Engineer: The target is a DUF5611 family protein from Methanomicrobiales.

Target sequence: MEEFEVKRGSTKDLASRIPIELSRHFGCEPEPAGGGFAIAYGAIRRLIATPGPEGKTLRVEIETDPSVDDDAVILDTIRKRNAFLEGATGFSSKERVKRSKKKAGA

Starting nanobody, numbered sequentially along the chain: QVQLVESGGGLVQAGGSLRLSCAASGITFSFNPTGWYRQAPGKERELVAGINVAEGIRYYADSVKGRFTISRDNAKNTVYLQMNSLKPEDTAVYYCAARDEDVADYRYWGQGTQVTVSS

Folding the sequences together gives this model.
């Protein structure tokens, strides 16, 4: 499970935005799961997204499908996941990396 | 949350072989490009081998080409570095590292494993 910082101003509505952002980027209807929502798509067998306390973080758990070995499917899946993370957190991939380095003291 | 753990380092005579392993939790190597870095005393950390999410896309530093092989076992979520024909100049701490597919900077790092090659 990974935990992502959510941009100030995006924290209040995170719980309602998770299923919207999942549907927007993966193109499938998410199902309720453990206080959040889940999807399956491409090389992802199951992705569960849950708001952290006060919507300040996004919690994401991903189970991949190792039987998927088509590079194009894998890359499409990764790009959709990154787009979902940006939509939900308000931070680009580069910004998320920069912020995680500051938190770890790097 | 995210943890990379290297193993397989040690002391070996020149001409010998070692196999390093890097096991991950919290991320999936099939989704995260991975590399092996090394750092010798007094030197900068250098990338010696890398493997893309597309498994056929691999990188090797000129100093290790033909001697080192990077590979990945997706079912075990583990990346390996097979090091053959080892030389004293291969002596270093070896680090496993991973990055997001669309970001060049590596953000996940292991603690490192010592490789010492005696002459």
């Amino acid at each position: 499970m990974e935990e992502f910082e959510v941009k100030r101003g995006s924290t209040k509505d995170l719980a309602s935005r998770i299923p919207i952002e999942l549907s927007r980027h993966f193109g499938c209807e998410p199902e309720p799961a453990g206080g959040g929502f889940a999807i399956a798509y491409g090389a992802i067998r199951r992705l569960i997204a849950t708001p952290g306390p006060e919507g300040k973080t996004l919690r994401v758990e991903i189970e991949t499908d190792p039987s998927v070995d088509d590079d194009a499917v894998i890359l499409d899946t990764i790009r959709k996941r990154n787009a979902f993370l940006e939509g939900a957190t308000g931070f680009s991939s580069k910004e998320r990396v920069k912020r995680s380095k500051k938190k770890a003291g790097a | 949350q995210v943890q990379l753990v290297e193993s397989g380092g040690g002391l070996v005579q020149a001409g010998g072989s070692l196999r390093l392993s890097c096991a991950a939790s919290g991320i999936t190597f099939s989704f995260n490009p991975t590399g092996w870095y090394r750092q010798a005393p007094g030197k900068e950390r250098e990338l010696v081998a890398g493997i893309n999410v597309a498994e056929g896309i691999r990188y090797y530093a000129d100093s290790v080409k033909g001697r080192f092989t990077i590979s990945r076992d997706n079912a075990k979520n583990t990346v390996y570095l097979q090091m053959n024909s080892l030389k004293p100049e291969d002596t270093a701490v070896y680090y496993c590292a991973a990055r997001d597919e669309d970001v060049a900077d590596y953000r996940y790092w292991g603690q490192g494993t010592q490789v010492t090659v005696s002459s």

Analyst: Every structure and outcome here is a model's prediction, untested by experiment.

Engineer: What's the predicted binding outcome of Y108D, in the nanobody's CDR3?

Analyst: A reduction. The substitution trades an aromatic ring for a short acid, but neither version settles convincingly on the target, so contacts can't explain it. The starting design remains the incumbent.

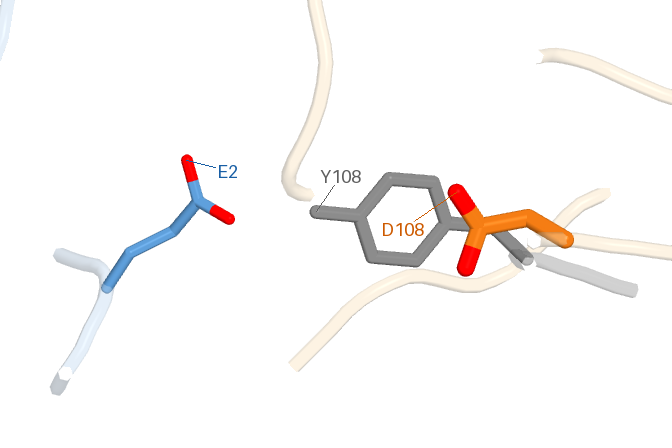
Y108D near the target's Glu2, with the old side chain gray, the new one orange and target residues blue. Here and below, any dashes link polar atoms that lie close in one sampled model; the text counts only contacts that most of the models share.

Engineer: In the model, does E101D in CDR3 tighten or loosen the complex?

Analyst: It loosens the modelled complex. Aspartate keeps the charge on a shorter side chain. With no dependable placement before or after, the cause is unclear.

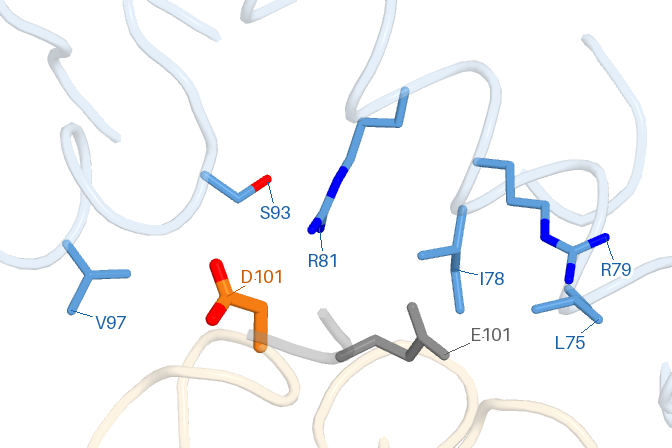
E101D with the target's Leu75, Ile78, Arg79 and Arg81.

Engineer: True or false: the V53I mutant, changed in CDR2, is predicted to bind less tightly than the incumbent.

Analyst: True, it is expected to bind less tightly. Isoleucine adds a little hydrophobic bulk, but the nanobody's placement stays uncertain, leaving no contacts to compare.

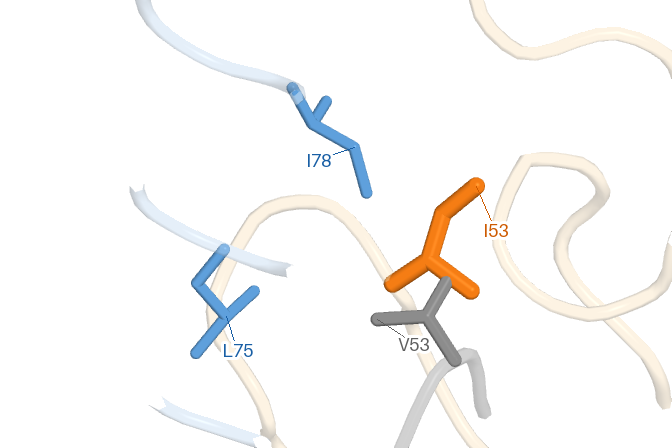
V53I with the target's Leu75 and Ile78.

Engineer: How does S30L in CDR1 fare against the incumbent?

Analyst: Far better, by prediction. The nanobody now adopts a credible pose, with Leu30 resting against the target's Thr64, on a strand, and Ile74, on a helix. Leucine probably supplies a nonpolar anchor that small, polar serine cannot. This mutant becomes the incumbent.

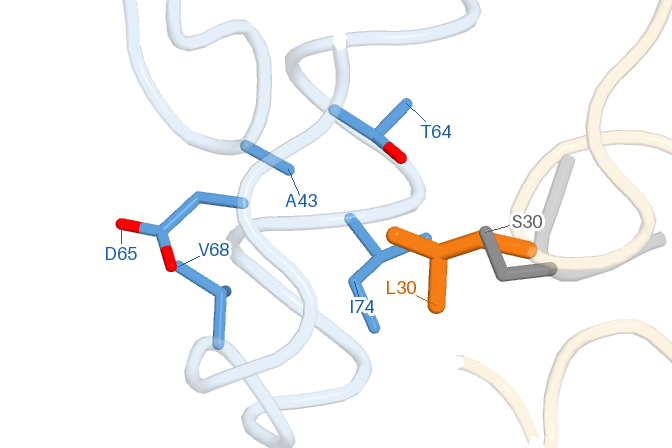
S30L with the target's Ala43, Thr64 and Ile74.

Engineer: Would L30W be expected to bind better or worse than that incumbent?

Analyst: Far worse, in the model. Leucine's fit against the target's Thr64 and Ile74 gives way to no reliable pose at all. Tryptophan is hydrophobic too, so its broad, rigid rings are the likely problem. Leu30 stays.

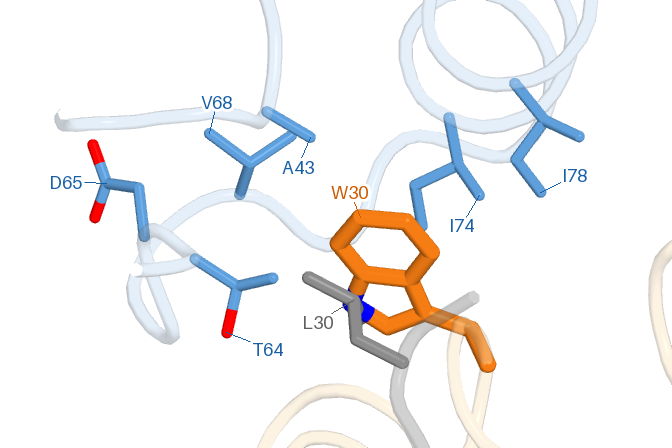
L30W with the target's Thr64, Val68 and Ile74.

Engineer: Describe the predicted binding consequence of D102V, in CDR3.

Analyst: Decline, and a large one. The nanobody's Asp102 hydrogen-bonds to Asn82 and Ser93, both in helical parts of the target. Valine's side chain can't make such bonds, and the pose becomes uncertain.

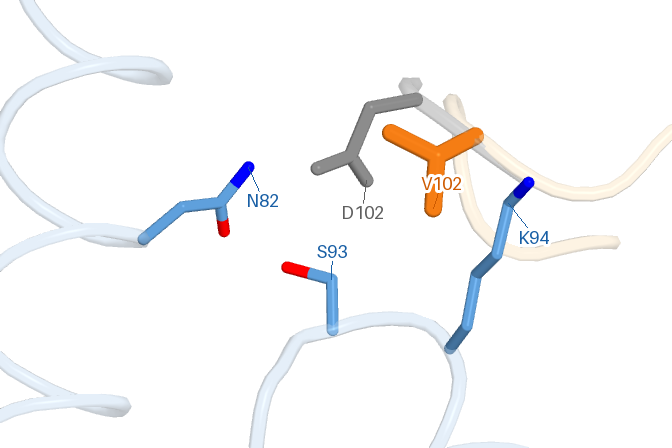
D102V with the target's Asn82, Ser93 and Lys94.

Engineer: And what's the binding outcome of D102Q?

Analyst: A large predicted reduction. Glutamine can hydrogen-bond, yet the model finds no firm arrangement to replace aspartate's hold on the target's Asn82 and Ser93. Polarity alone seems insufficient; charge, length or both may matter.

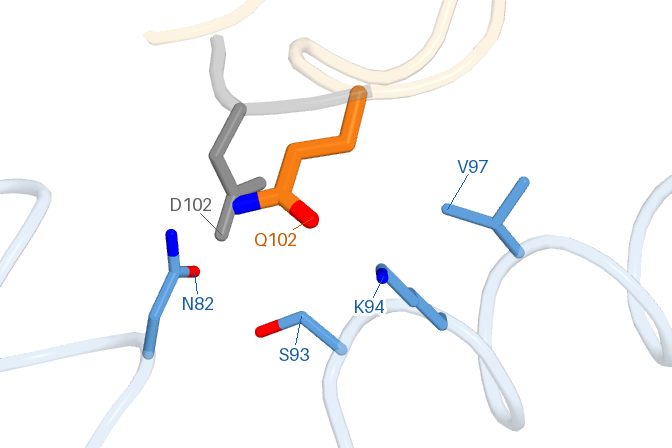
D102Q with the target's Asn82, Ser93, Lys94 and Val97.

Engineer: Does V103Y, next along CDR3, tighten or loosen the modelled complex?

Analyst: It loosens it. The nanobody's Val103 nestles against Ser93, Lys94 and Val97 on a target helix. Tyrosine keeps Lys94 and Val97 but loses Ser93, suggesting that a compact side chain sits better on this surface.

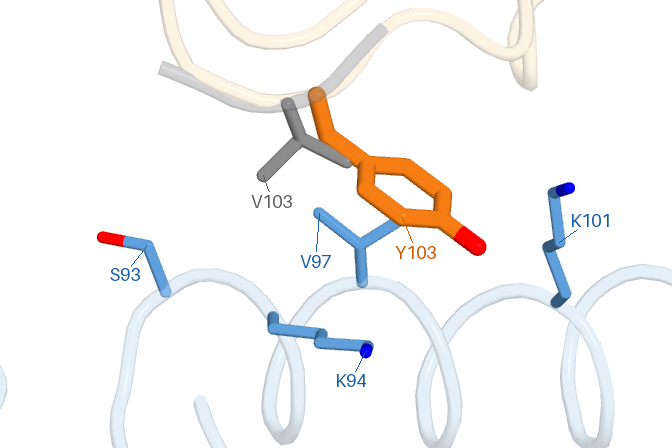
V103Y with the target's Ser93, Lys94, Val97 and Lys101.

Engineer: True or false: the D100A mutant, also in CDR3, binds less tightly than the incumbent.

Analyst: True, much less tightly by prediction. The nanobody's Asp100 only grazes the target's Val97, yet with alanine the complex loses its defined pose. That faint contact doesn't explain the loss; aspartate might help shape the loop.

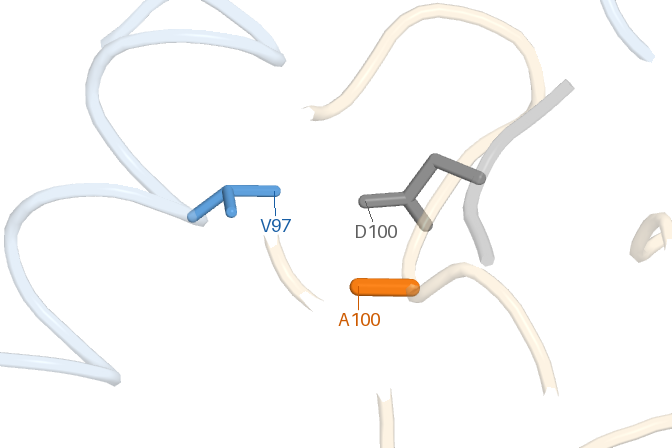
D100A laid onto the earlier design's pose, with the target's Val97.

Engineer: Briefly, how does D102E fare against the incumbent?

Analyst: It is predicted to fare worse. Glutamate keeps the hydrogen bonds to the target's Asn82 and Ser93 and adds packing against them. Since it preserves a pose where similarly sized glutamine doesn't, the negative charge probably matters, while aspartate's shorter reach seems to fit better.

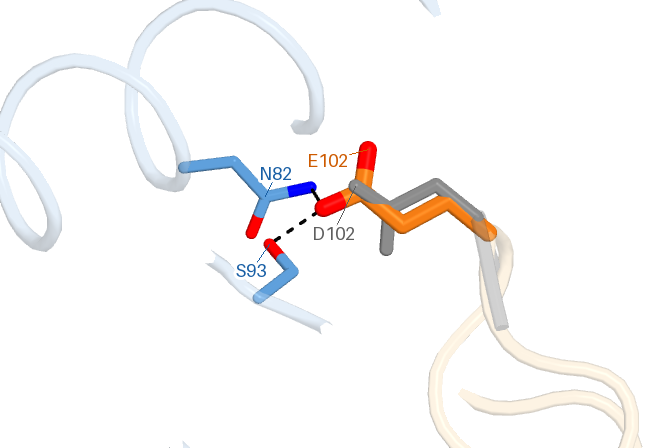
D102E with the target's Asn82 and Ser93.

Engineer: Would F31Y, in CDR1, bind better or worse than the incumbent?

Analyst: Far worse, the model predicts. The nanobody's Phe31 lies in a largely nonpolar patch formed by the target's Ala43, Ile44, Thr64, Ile74, Thr77, Ile78 and Arg81. Tyrosine adds only a hydroxyl, yet no trustworthy pose remains. The site may lack room or a polar partner for that group.

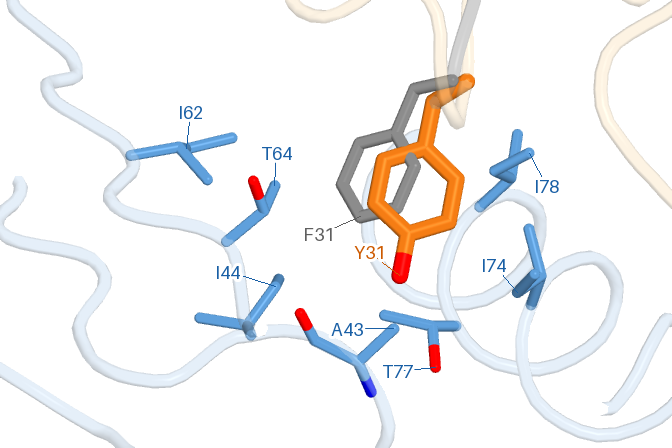
F31Y laid onto the earlier design's pose, with the target's Ala43, Ile44, Ile74 and Ile78.

Engineer: What is the computed consequence of Y106H in CDR3?

Analyst: Decline, a steep one. The nanobody's Tyr106 merely brushes the target's Lys101, but the smaller, more polar histidine leaves the placement unresolved. The contacts offer little explanation.

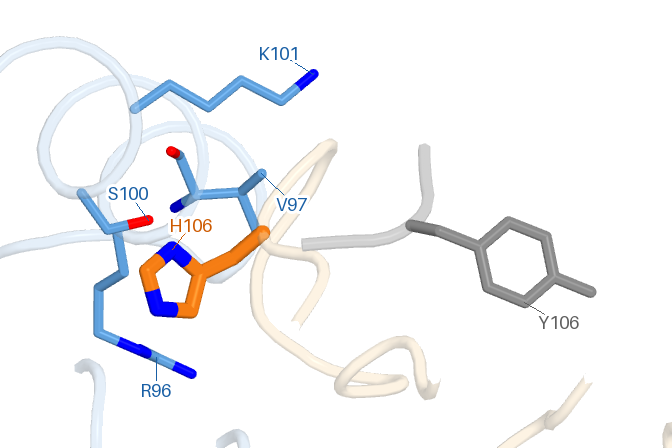
Y106H laid onto the earlier design's pose, with the target's Arg96, Val97, Ser100 and Lys101.

Engineer: What's the binding outcome of V103F?

Analyst: A large predicted reduction. Valine's packing against the target's Ser93, Lys94 and Val97 goes, along with any convincing pose. Both aromatic substitutions here lose to valine, which points to bulk, though why phenylalanine does worse than tyrosine is unclear.

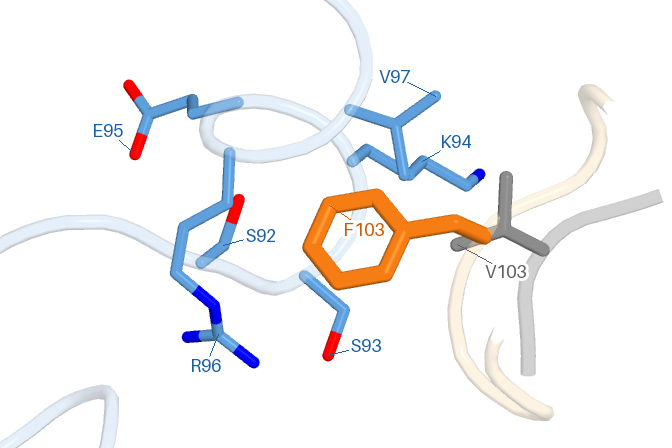
V103F laid onto the earlier design's pose, with the target's Ser93, Lys94 and Val97.

Engineer: In the model, does D102W tighten or loosen the complex?

Analyst: It loosens the modelled complex greatly. A large, neutral ring system replaces the small acid that bonds to the target's Asn82 and Ser93, and the nanobody no longer docks reliably. That fits a site favoring a short carboxylate, so Asp102 stays.

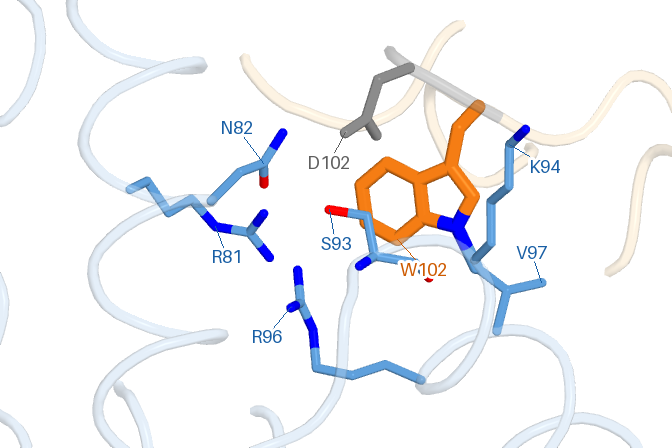
D102W with the target's Arg81, Asn82, Ser93 and Lys94.

Engineer: True or false: the G56R mutant, changed in CDR2, binds less tightly than the incumbent.

Analyst: False; it is predicted to bind more tightly. Neither glycine nor arginine keeps a lasting contact with the target, so the effect seems indirect. Elsewhere, the nanobody's Gly26 gains a backbone-to-backbone hydrogen bond with the target's Met1, and its Thr28 gains a hydrogen bond to the target's Thr64.

Engineer: Does anything count against it?

Analyst: The nanobody's Val53 loses its packing on the target's Leu75, and its Asp100 comes close to the target's like-charged Glu2. On balance, the slightly shifted pose appears favorable. This mutant, carrying S30L and G56R, becomes the incumbent.

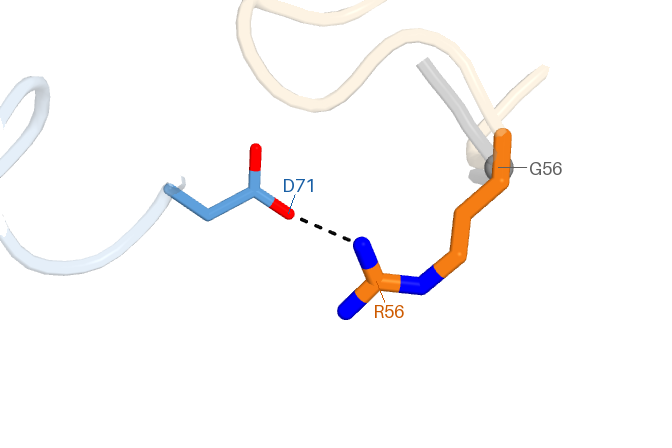
G56R with the target's Asp71.

Engineer: How does Y108H fare against this incumbent?

Analyst: Worse, by prediction. The nanobody's Tyr108 hydrogen-bonds to Glu2 on a target strand, whereas the shorter histidine hardly reaches it. The backbone bond from the nanobody's Gly26 to the target's Met1 also goes. Its Asp100 no longer sits near Glu2, but that relief apparently doesn't compensate.

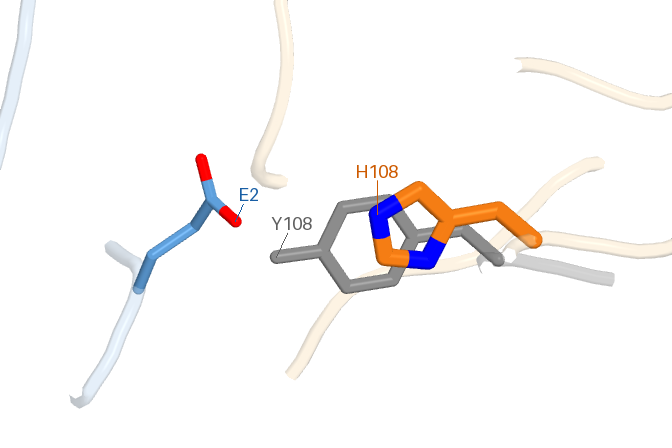
Y108H with the target's Glu2.

Engineer: Would L30Y bind better or worse than the incumbent?

Analyst: Far worse, in the prediction. Tyrosine keeps leucine's contacts with the target's Thr64 and Ile74, adds Ala43 and Pro66, and hydrogen-bonds to the backbone of Asp65 and Val68.

Engineer: Why wouldn't those extra contacts help?

Analyst: They come with losses nearby. The nanobody's Gly26 and Thr28 give up their hydrogen bonds to the target's Met1 and Thr64, respectively. The ring probably displaces CDR1, which agrees with tryptophan's poor showing here. A residue can gain contacts while its loop fits less well.

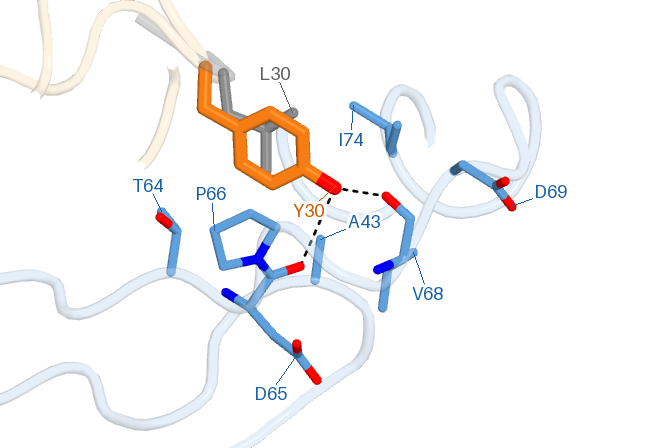
L30Y with the target's Thr64, Asp65, Pro66, Val68 and Ile74.

Engineer: Describe the predicted consequence of T28I, in CDR1.

Analyst: Decline, by a wide margin. The nanobody's Thr28 both touches and hydrogen-bonds to the target's Thr64. Isoleucine lies against Thr64 and Ile62 but has no hydroxyl for that bond. The nanobody's Gly26, Ile27 and Leu30 also lose their contacts with the target's Met1, Glu2 and Thr64, respectively, and its Arg107 approaches the target's like-charged Arg96. Threonine's small, polar side chain probably keeps the loop aligned.

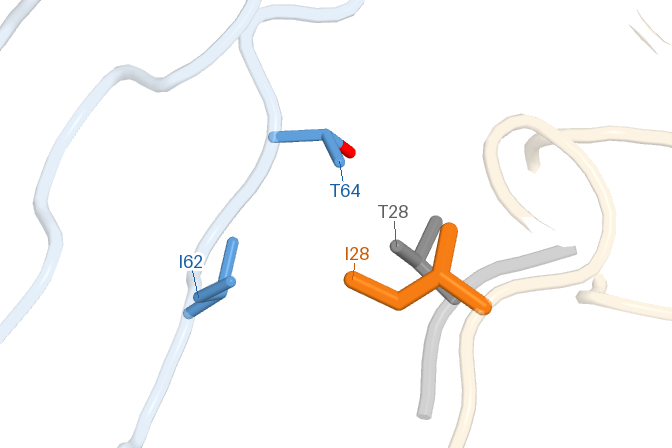
T28I with the target's Ile62 and Thr64.

Engineer: Which design comes out best overall?

Analyst: The one carrying S30L and G56R. It is predicted to bind far better than the start, though its modelled interface is only moderately certain.

Final sequence: QVQLVESGGGLVQAGGSLRLSCAASGITFLFNPTGWYRQAPGKERELVAGINVAERIRYYADSVKGRFTISRDNAKNTVYLQMNSLKPEDTAVYYCAARDEDVADYRYWGQGTQVTVSS

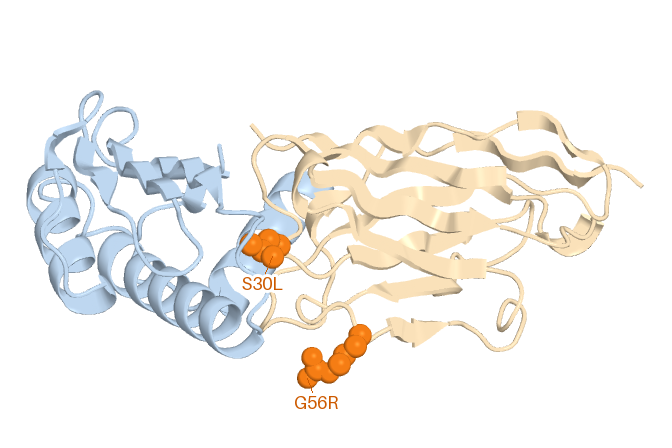
The final complex, with the target pale blue, the nanobody pale orange and the side chains that differ from the start as orange spheres.

Engineer: So what does this target want from a binder?

Analyst: In CDR1, the predictions favor a nonpolar anchor with a polar neighbor. That means leucine at 30 against the target's Thr64 and Ile74, phenylalanine at 31 in the patch around its Ile44, Ile74 and Ile78, and threonine at 28 bonding to its Thr64.

In CDR3, they favor a short acid at 102 for the target's Asn82 and Ser93, compact valine at 103 against its Ser93, Lys94 and Val97, and tyrosine at 108 reaching its Glu2. The nanobody's Asp105 and Arg107 form modelled salt bridges with the target's Lys101 and Glu2, respectively, although no mutant probes them. Its Arg56, Asp100 and Tyr106 are favored despite little direct contact.

The predictions argue against aromatic bulk at binder positions 30 and 103, an added hydroxyl at 31, a neutral or longer side chain at 102, and extra packing that costs CDR1 its hydrogen bonds.